# An antibody Fv against the glycine-rich loop of KhpA

An arginine set among glycines in a short loop was the most distinctive residue of this site on the RNA-binding protein KhpA. Helices flanked the loop, and a strand near the end of the chain ran alongside. The binder was an antibody Fv. Every structure and binding outcome described here was predicted by computer, and none came from an assay.

Target sequence: MRDLVLWLARELVERKDGVKVEVLERDRSTVLELSVAPDDLGRVIGRGGRTAKALRTVLDAAARREGRRAVLDILD

Starting design: VH: QVQLQESGPGLVKPSQTLSLTCSFSGFSLSTKGQGVGWIRQPSGKGLEWLAHIHYDDEKNYNPSLKSRLTISKDTSKNQVSLKITSVTAADTAVYFCAHLDDKIGAFAYWGQGTLVTVSS VL: DIQMTQSTSSLSASVGDRVTITCRASQSIGYVLNWYQQKPGKAVKLLIYYYKLLQSGVPSRFSGSGSGTDYTLTISSLQQEDFATYFCQQSDTDVLTFGQGTKLEIK

Modelled complex:
Amino acid sequence: MRDLVLWLARELVERKDGVKVEVLERDRSTVLELSVAPDDLGRVIGRGGRTAKALRTVLDAAARREGRRAVLDILD
Amino acid sequence: QVQLQESGPGLVKPSQTLSLTCSFSGFSLSTKGQGVGWIRQPSGKGLEWLAHIHYDDEKNYNPSLKSRLTISKDTSKNQVSLKITSVTAADTAVYFCAHLDDKIGAFAYWGQGTLVTVSS
Amino acid sequence: DIQMTQSTSSLSASVGDRVTITCRASQSIGYVLNWYQQKPGKAVKLLIYYYKLLQSGVPSRFSGSGSGTDYTLTISSLQQEDFATYFCQQSDTDVLTFGQGTKLEIK
Repeated sequence: MRDLVLWLARELVERKDGVKVEVLERDRSTVLELSVAPDDLGRVIGRGGRTAKALRTVLDAAARREGRRAVLDILD
Repeated sequence: QVQLQESGPGLVKPSQTLSLTCSFSGFSLSTKGQGVGWIRQPSGKGLEWLAHIHYDDEKNYNPSLKSRLTISKDTSKNQVSLKITSVTAADTAVYFCAHLDDKIGAFAYWGQGTLVTVSS
Repeated sequence: DIQMTQSTSSLSASVGDRVTITCRASQSIGYVLNWYQQKPGKAVKLLIYYYKLLQSGVPSRFSGSGSGTDYTLTISSLQQEDFATYFCQQSDTDVLTFGQGTKLEIK
């Protein structure tokens, strides 16, 4: 899950070295905290949030394959 | 410096078409990630988004008004136009245009607004 | 459509006060929430985008927070120039919606 989000985000941004993903285990879910450079935030979110929703959909599919629940938080 | 200025008729009679023009500088709709939106505010009331248009001609309209709205751009003139058909007194408002920036997903800079009154 | 609700339409405060303005979305909006300031006779000003990031030129006394459906704008020490109406707005869908506004008045 972490490596998938990291790879997808790196393909969306200009500053690939600014992309970080931290994994936080919660009571009933895994939280992935995606960080990007501030100037790249719009590239990860997209118009009407559609890029971020696509990332969440892919993450949800990957998490379900592993019998897990995951949440994607997008940070600066 | 990003600047936007609205121009409109001031007074429009019911059932007519309201035409608004946004003239802007400091950015271009030939540039990726740039857009312009229209927002209105009736006297003493909140802000209502009407429509926006992006550099690649993607358009989005407020669904409650969509049948009456047409947004268009003239990239070479740095202008965006909005038409509202079949106006009523409910369309009396201050009309703003604003720079929509895909990088931040927000209306980064706004014009001063132009008052349009629909009256017999 | 995502409805944005600012439950407080008017708020009175004094210079130097800490002020919090709330905004609730009818569904989760993935942090794509903006805050605007409107003063009579002036252009609307973007304060905060992506729920917590300050627009260039916005004083550091302004901050944003929240998650899911619940978001807040905080002014840490109110100044005379901060008396205005504040709007939240979501960009998490192709249909953009504003809260009805919260008017911040001098006490």

Binder positions carry H: for the heavy chain or L: for the light chain, and target residues have no prefix. Numbering is sequential along each chain and follows no antibody scheme.

In the starting design, H:D56, H:E58 and H:D102 formed salt bridges with the loop arginine, R47, while H:H54 lay against it and hydrogen-bonded to it. H:E58 and L:D94 paired with R50. L:Y50 covered a hydrophobic patch of L41, I45 and I74, and L:K52 paired with D76. Each step was made on the incumbent, the best design up to that point, and judged against it.

## The light chain along the helices and strand

Step 1 substituted Y to D at position L:31, and by the model the variant was far less likely to bind. The tyrosine, in CDR-L1, had rested against D73. With aspartate there, the Fv could not be placed reliably. A carboxylate facing another carboxylate, with no ring left to provide packing, was a plausible cause.

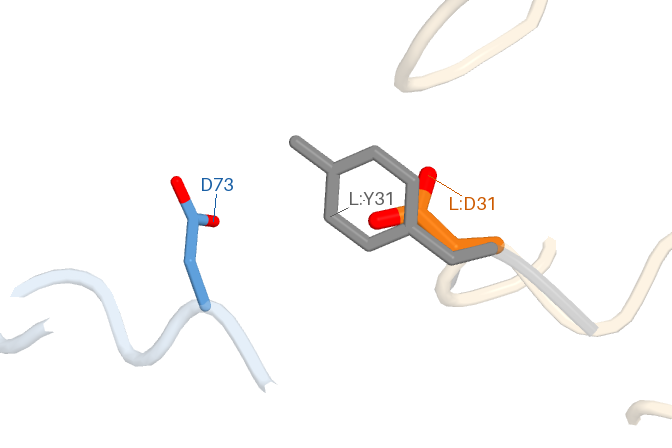
Y to D at position L:31 near target D73, laid onto the earlier design's pose, with the old side chain gray, the new one orange and the target residue blue. These views use one predicted model apiece and draw its polar contacts as dashes; the text goes by what most predictions agree on, which may be fewer bonds.

Step 2 combined Y to M at position L:50 with T to S at position L:93, a pair the model rated less likely to bind. In CDR-L2, methionine still lay against L41 and I45, but it lost the tyrosine's packing on I74 and the hydrogen bond to that residue's backbone. In CDR-L3, L:T93 had only grazed G48 and K53, whereas serine made a main-chain hydrogen bond with the backbone of G48. L:Y31 also gained contact with I45 and I74. Losing the rigid ring and its hydroxyl may have outweighed those gains, although the substitutions were not separated.

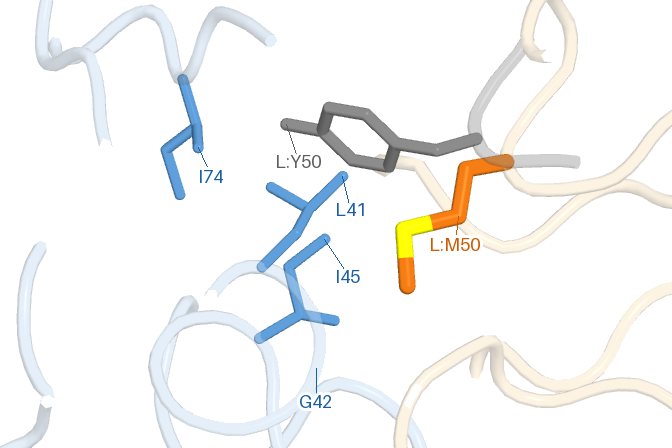
Y to M at position L:50, with target L41, G42, I45 and I74.

In step 3, G to Q at position L:30 made binding far less likely in the model. This CDR-L1 glycine had been in marginal contact with R56, and the variant yielded no dependable pose. The contacts did not explain so large a drop, though glutamine may have lacked room or disturbed a backbone shape that needed glycine.

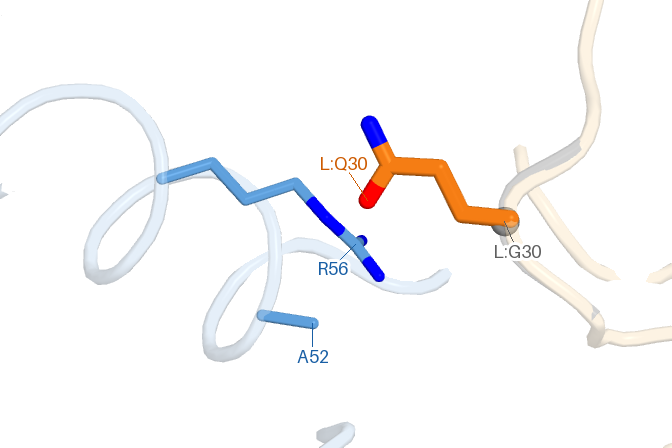
G to Q at position L:30, overlaid on the earlier design's pose beside target A52 and R56.

## Around R47 and the neighbouring basic residues

Step 4 paired Y to F at position L:31 with D to F at position L:94. The model judged the result far less likely to bind. L:Y31 had touched D73 and L:D94, in CDR-L3, had formed a salt bridge with R50, but the new complex was too uncertain to read. Exchanging an arginine's acidic partner for a bulky nonpolar ring was a bigger chemical change than removing a hydroxyl, which made it the likelier, though unproven, cause.

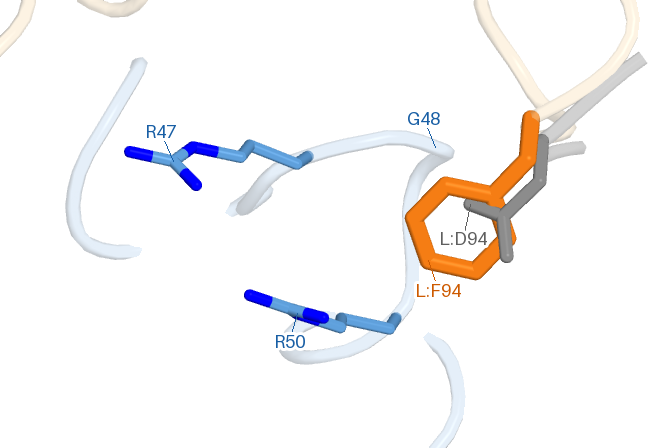
D to F at position L:94, with target R47, G48 and R50.

Step 5, D to R at position H:102 with L to I at position L:53, was also far less likely to bind, by the model. H:D102 in CDR-H3 had both packed against R47 and paired with its charge, while L:L53 in CDR-L2 had leaned on D76. No trustworthy arrangement emerged for the variant. Repulsion between the new arginine and R47 seemed the simplest explanation, but isoleucine's different branching could have contributed.

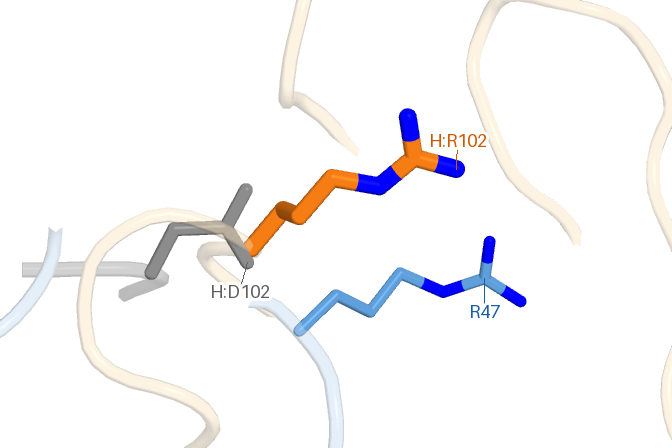
D to R at position H:102, with target R47.

Step 6 substituted D to N at both position H:56 and position L:92, and the modelled likelihood of binding fell sharply. H:D56 in CDR-H2 had made a salt bridge with R47, and L:D92 in CDR-L3 had hydrogen-bonded to K53 through its own backbone. The variant's contacts could not be assigned with confidence. Because asparagine is nearly the size of aspartate but neutral, the result suggested that charge mattered at one or both positions.

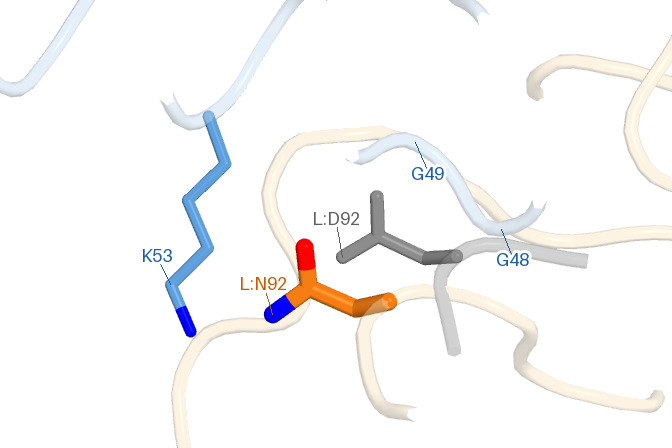
D to N at position L:92, with target G48, G49 and K53.

With D to E at position H:102 and V to F at position L:32, step 7 gave a design predicted to be far less likely to bind. H:D102 had sat directly against R47, and L:V32 in CDR-L1 had just brushed I45. Both substitutions preserved charge while adding bulk, and the Fv had no settled placement afterwards. Either a longer acid misaligned with R47 or a ring crowding I45 might have been responsible.

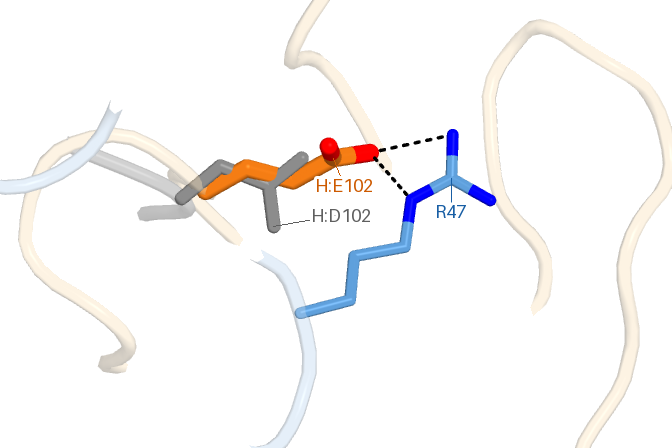
D to E at position H:102, with target R47.

Step 8 brought D to K at position H:56 together with S to D at position L:91. Binding was far less likely, by the model, and no reliable pose remained. Lysine put a positive charge where an acid had paired with R47. L:S91 in CDR-L3 had skimmed G48 and G49, which have no side chains to compensate a partly buried carboxylate. Either change could have hurt, and the starting design remained the incumbent.

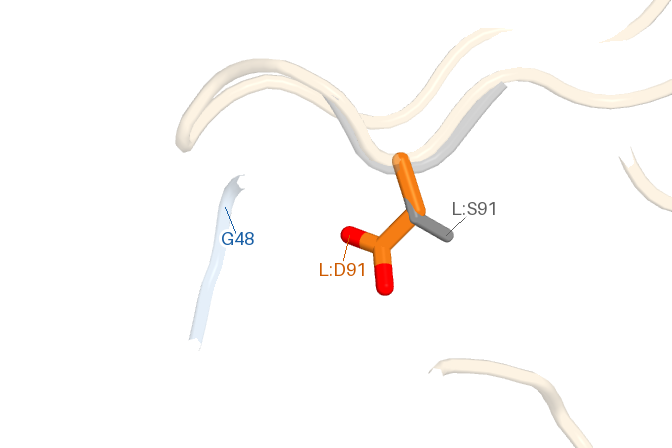
S to D at position L:91, laid onto the earlier design's pose near target G48.

## The helix from D39 to I45

Step 9 substituted Y to I at position L:31, and the model found this design more likely to bind. Where tyrosine had met the acidic D73, isoleucine packed against L41 and I45. L:Y50 gained a hydrogen bond to the backbone of G42, while H:K103 lost its main-chain bond to that glycine and L:L53 eased away from D76. An aliphatic side chain probably suited the helix's nonpolar face, a reading consistent with aspartate's poor showing at the same position. This variant became the incumbent.

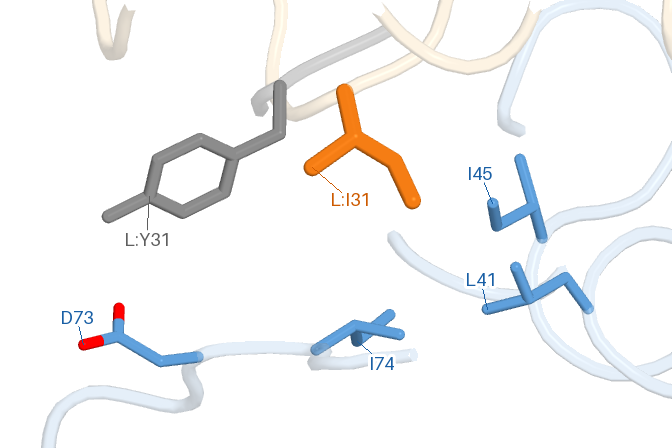
Y to I at position L:31, with target L41, I45, D73 and I74.

After step 10, K to Q at position H:103, the design was about as likely to bind as the incumbent, by the model. The CDR-H3 lysine had been close to the similarly charged R43. Glutamine removed that charge and restored the main-chain hydrogen bond with G42. These apparently helpful changes did not explain the level result, and the lysine was kept.

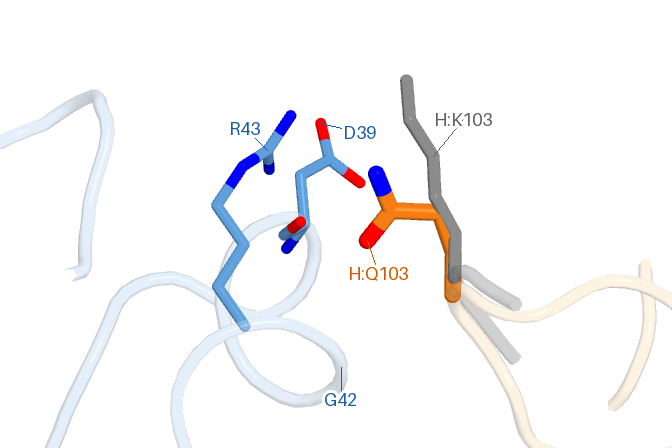
K to Q at position H:103, with target D39, G42 and R43.

Y to F at position L:50, in step 11, lowered the predicted likelihood of binding. Phenylalanine retained the packing against L41 and I45 and also lay on G42, but it could not hydrogen-bond to that glycine's backbone. Since only the hydroxyl had been removed, it appeared to contribute something that the ring alone could not. The incumbent kept its tyrosine.

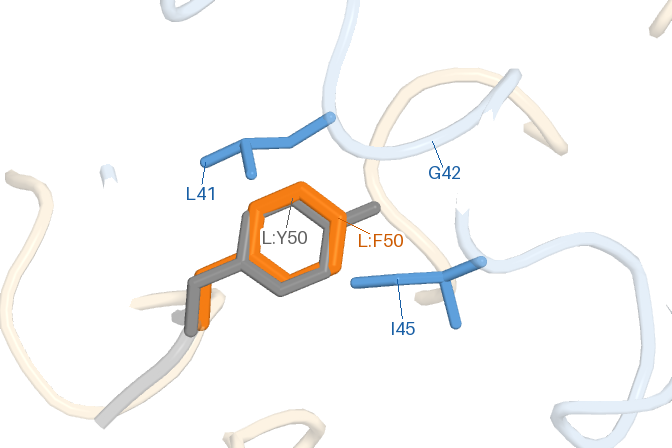
Y to F at position L:50, with target L41, G42 and I45.

## CDR-L3 and CDR-H3 along the glycine-rich loop

Step 12 joined L to V at position L:53 with D to Y at position L:92, leaving the Fv far less likely to bind according to the model. L:L53 had been only loosely in touch with L41 and D76, and L:D92 had kept its backbone hydrogen bond to K53. Without a credible pose for the variant, the contacts could not show whether the shorter aliphatic side chain, the acid-to-aromatic change or their combination was responsible.

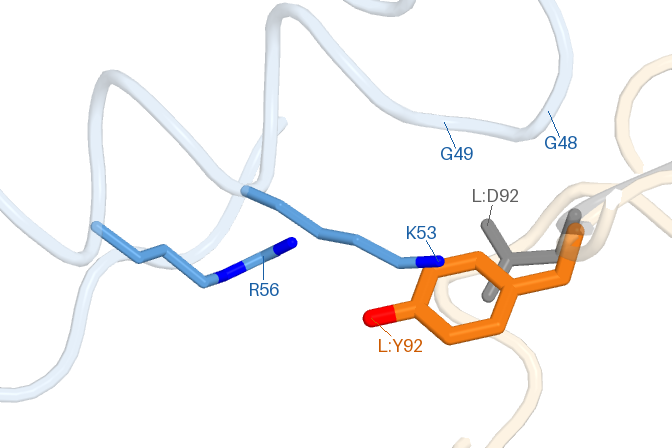
D to Y at position L:92, with target G48, G49, K53 and R56.

Step 13 joined G to N at position H:105 with D to Y at position L:92, and by the model the design was more likely to bind. The CDR-H3 glycine had made no lasting target contact, whereas asparagine hydrogen-bonded to the backbone of G46. An amide is a natural partner for the exposed main chain of a glycine-rich loop. L:Y92 preserved the backbone bond to K53, packed against G49 and K53, and hydrogen-bonded to R56. H:K103 also came to rest on D39.

Neither substitution could be credited alone, but the contrast with step 12 showed that L:Y92 could be accommodated in some settings. Both were carried into the new incumbent.

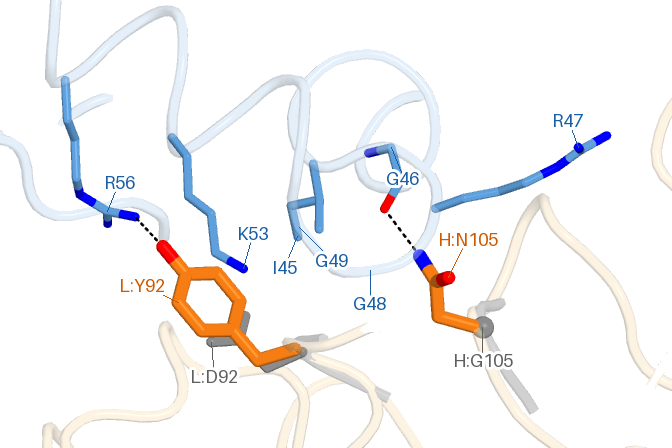
D to Y at position L:92 and G to N at position H:105, with target I45 through G49, K53 and R56.

Step 14 substituted Y to L at position L:51 and Y to D at position L:92, which the model rated more likely to bind than the incumbent. In CDR-L2, leucine made only glancing contact with D76, as tyrosine had. The restored L:D92 gave up the contacts with K53 and R56 and merely brushed G48 and G49. Elsewhere, H:N105 added a hydrogen bond to the backbone of G48, and L:I31 gained packing against L41 and D76. L:Y50 lost its bond to G42, and L:K52 its salt bridge with D76.

The substituted residues' own contacts did not account for the improvement. A shift in how the Fv sat, or the return of negative charge near a basic surface, may have helped. This design became the incumbent.

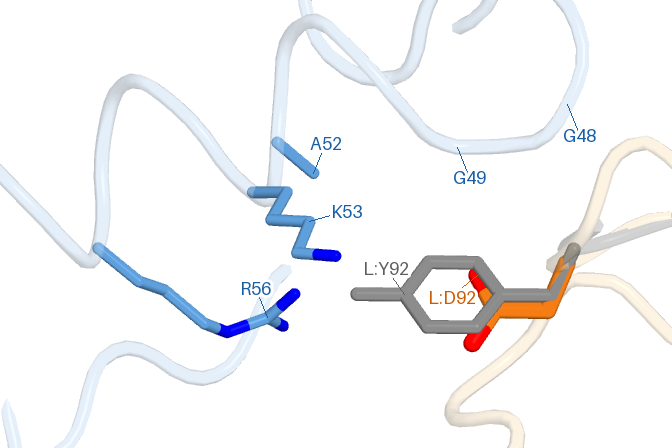
Y to D at position L:92, with target G48, G49, A52, K53 and R56.

In step 15, Y to Q at position H:55 and D to H at position H:102 made binding less likely, by the model. H:Y55 in CDR-H2 had lightly touched R47, and glutamine held no consistent contact. Histidine packed against G46 and R47 but lacked the aspartate's salt bridge. The hydrogen bonds from H:H54 to R47 and from H:N105 to G48 also disappeared. Weaker charge pairing around R47 was a reasonable inference, although the loss of the tyrosine could have played a part. Neither substitution was kept.

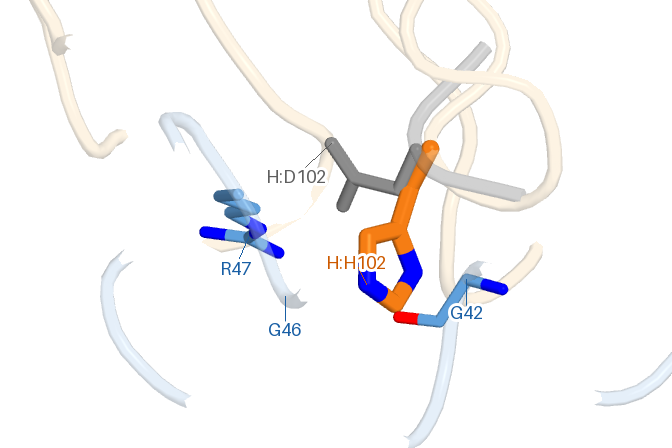
D to H at position H:102, with target G42, G46 and R47.

## The interface as a whole

The design from step 14 ranked highest. By the model it was far more likely to bind than the start, and its interface was predicted with confidence. It differed from the start by G to N at position H:105, Y to I at position L:31 and Y to L at position L:51.

Final design: VH: QVQLQESGPGLVKPSQTLSLTCSFSGFSLSTKGQGVGWIRQPSGKGLEWLAHIHYDDEKNYNPSLKSRLTISKDTSKNQVSLKITSVTAADTAVYFCAHLDDKINAFAYWGQGTLVTVSS VL: DIQMTQSTSSLSASVGDRVTITCRASQSIGIVLNWYQQKPGKAVKLLIYYLKLLQSGVPSRFSGSGSGTDYTLTISSLQQEDFATYFCQQSDTDVLTFGQGTKLEIK

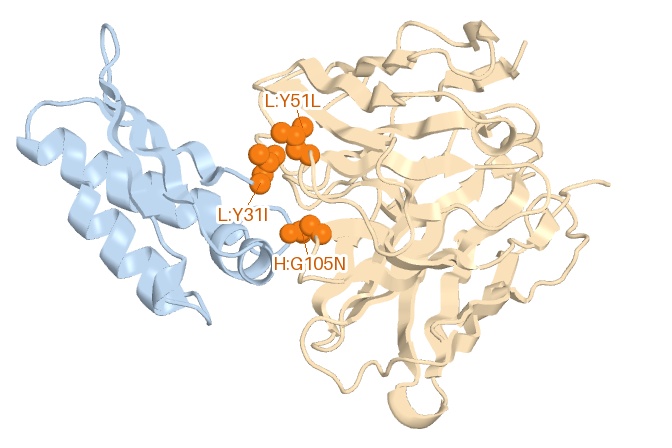
The whole final complex, with the target pale blue, the binder pale orange and the side chains that differ from the start as orange spheres.

The predictions favored an acidic pocket for R47, built from H:D56, H:E58 and H:D102 with H:H54 alongside, and acids at H:58 and L:94 for R50. On the hydrophobic face of L41 and I45, they preferred isoleucine at L:31 to tyrosine or aspartate, with L:V32 packing beside it. They also preferred tyrosine to phenylalanine at L:50, although its hydrogen bond was absent from the final complex. In that complex, an amide at H:105 engaged the backbone of G46 and G48, while H:K103 and L:K52 met D39 and D76. The separate contributions of H:N105 and L:L51 remained unresolved.

The predictions argued most directly against an acid at L:31 and against replacing the glycine at L:30 with glutamine. Every variant that altered H:D56, H:D102, L:D94, L:V32 or L:L53 also fared worse, though always with a second substitution present. On that evidence, they favored keeping short acids against the arginines and compact nonpolar side chains next to L:Y50, while avoiding charge reversal or extra bulk at those positions.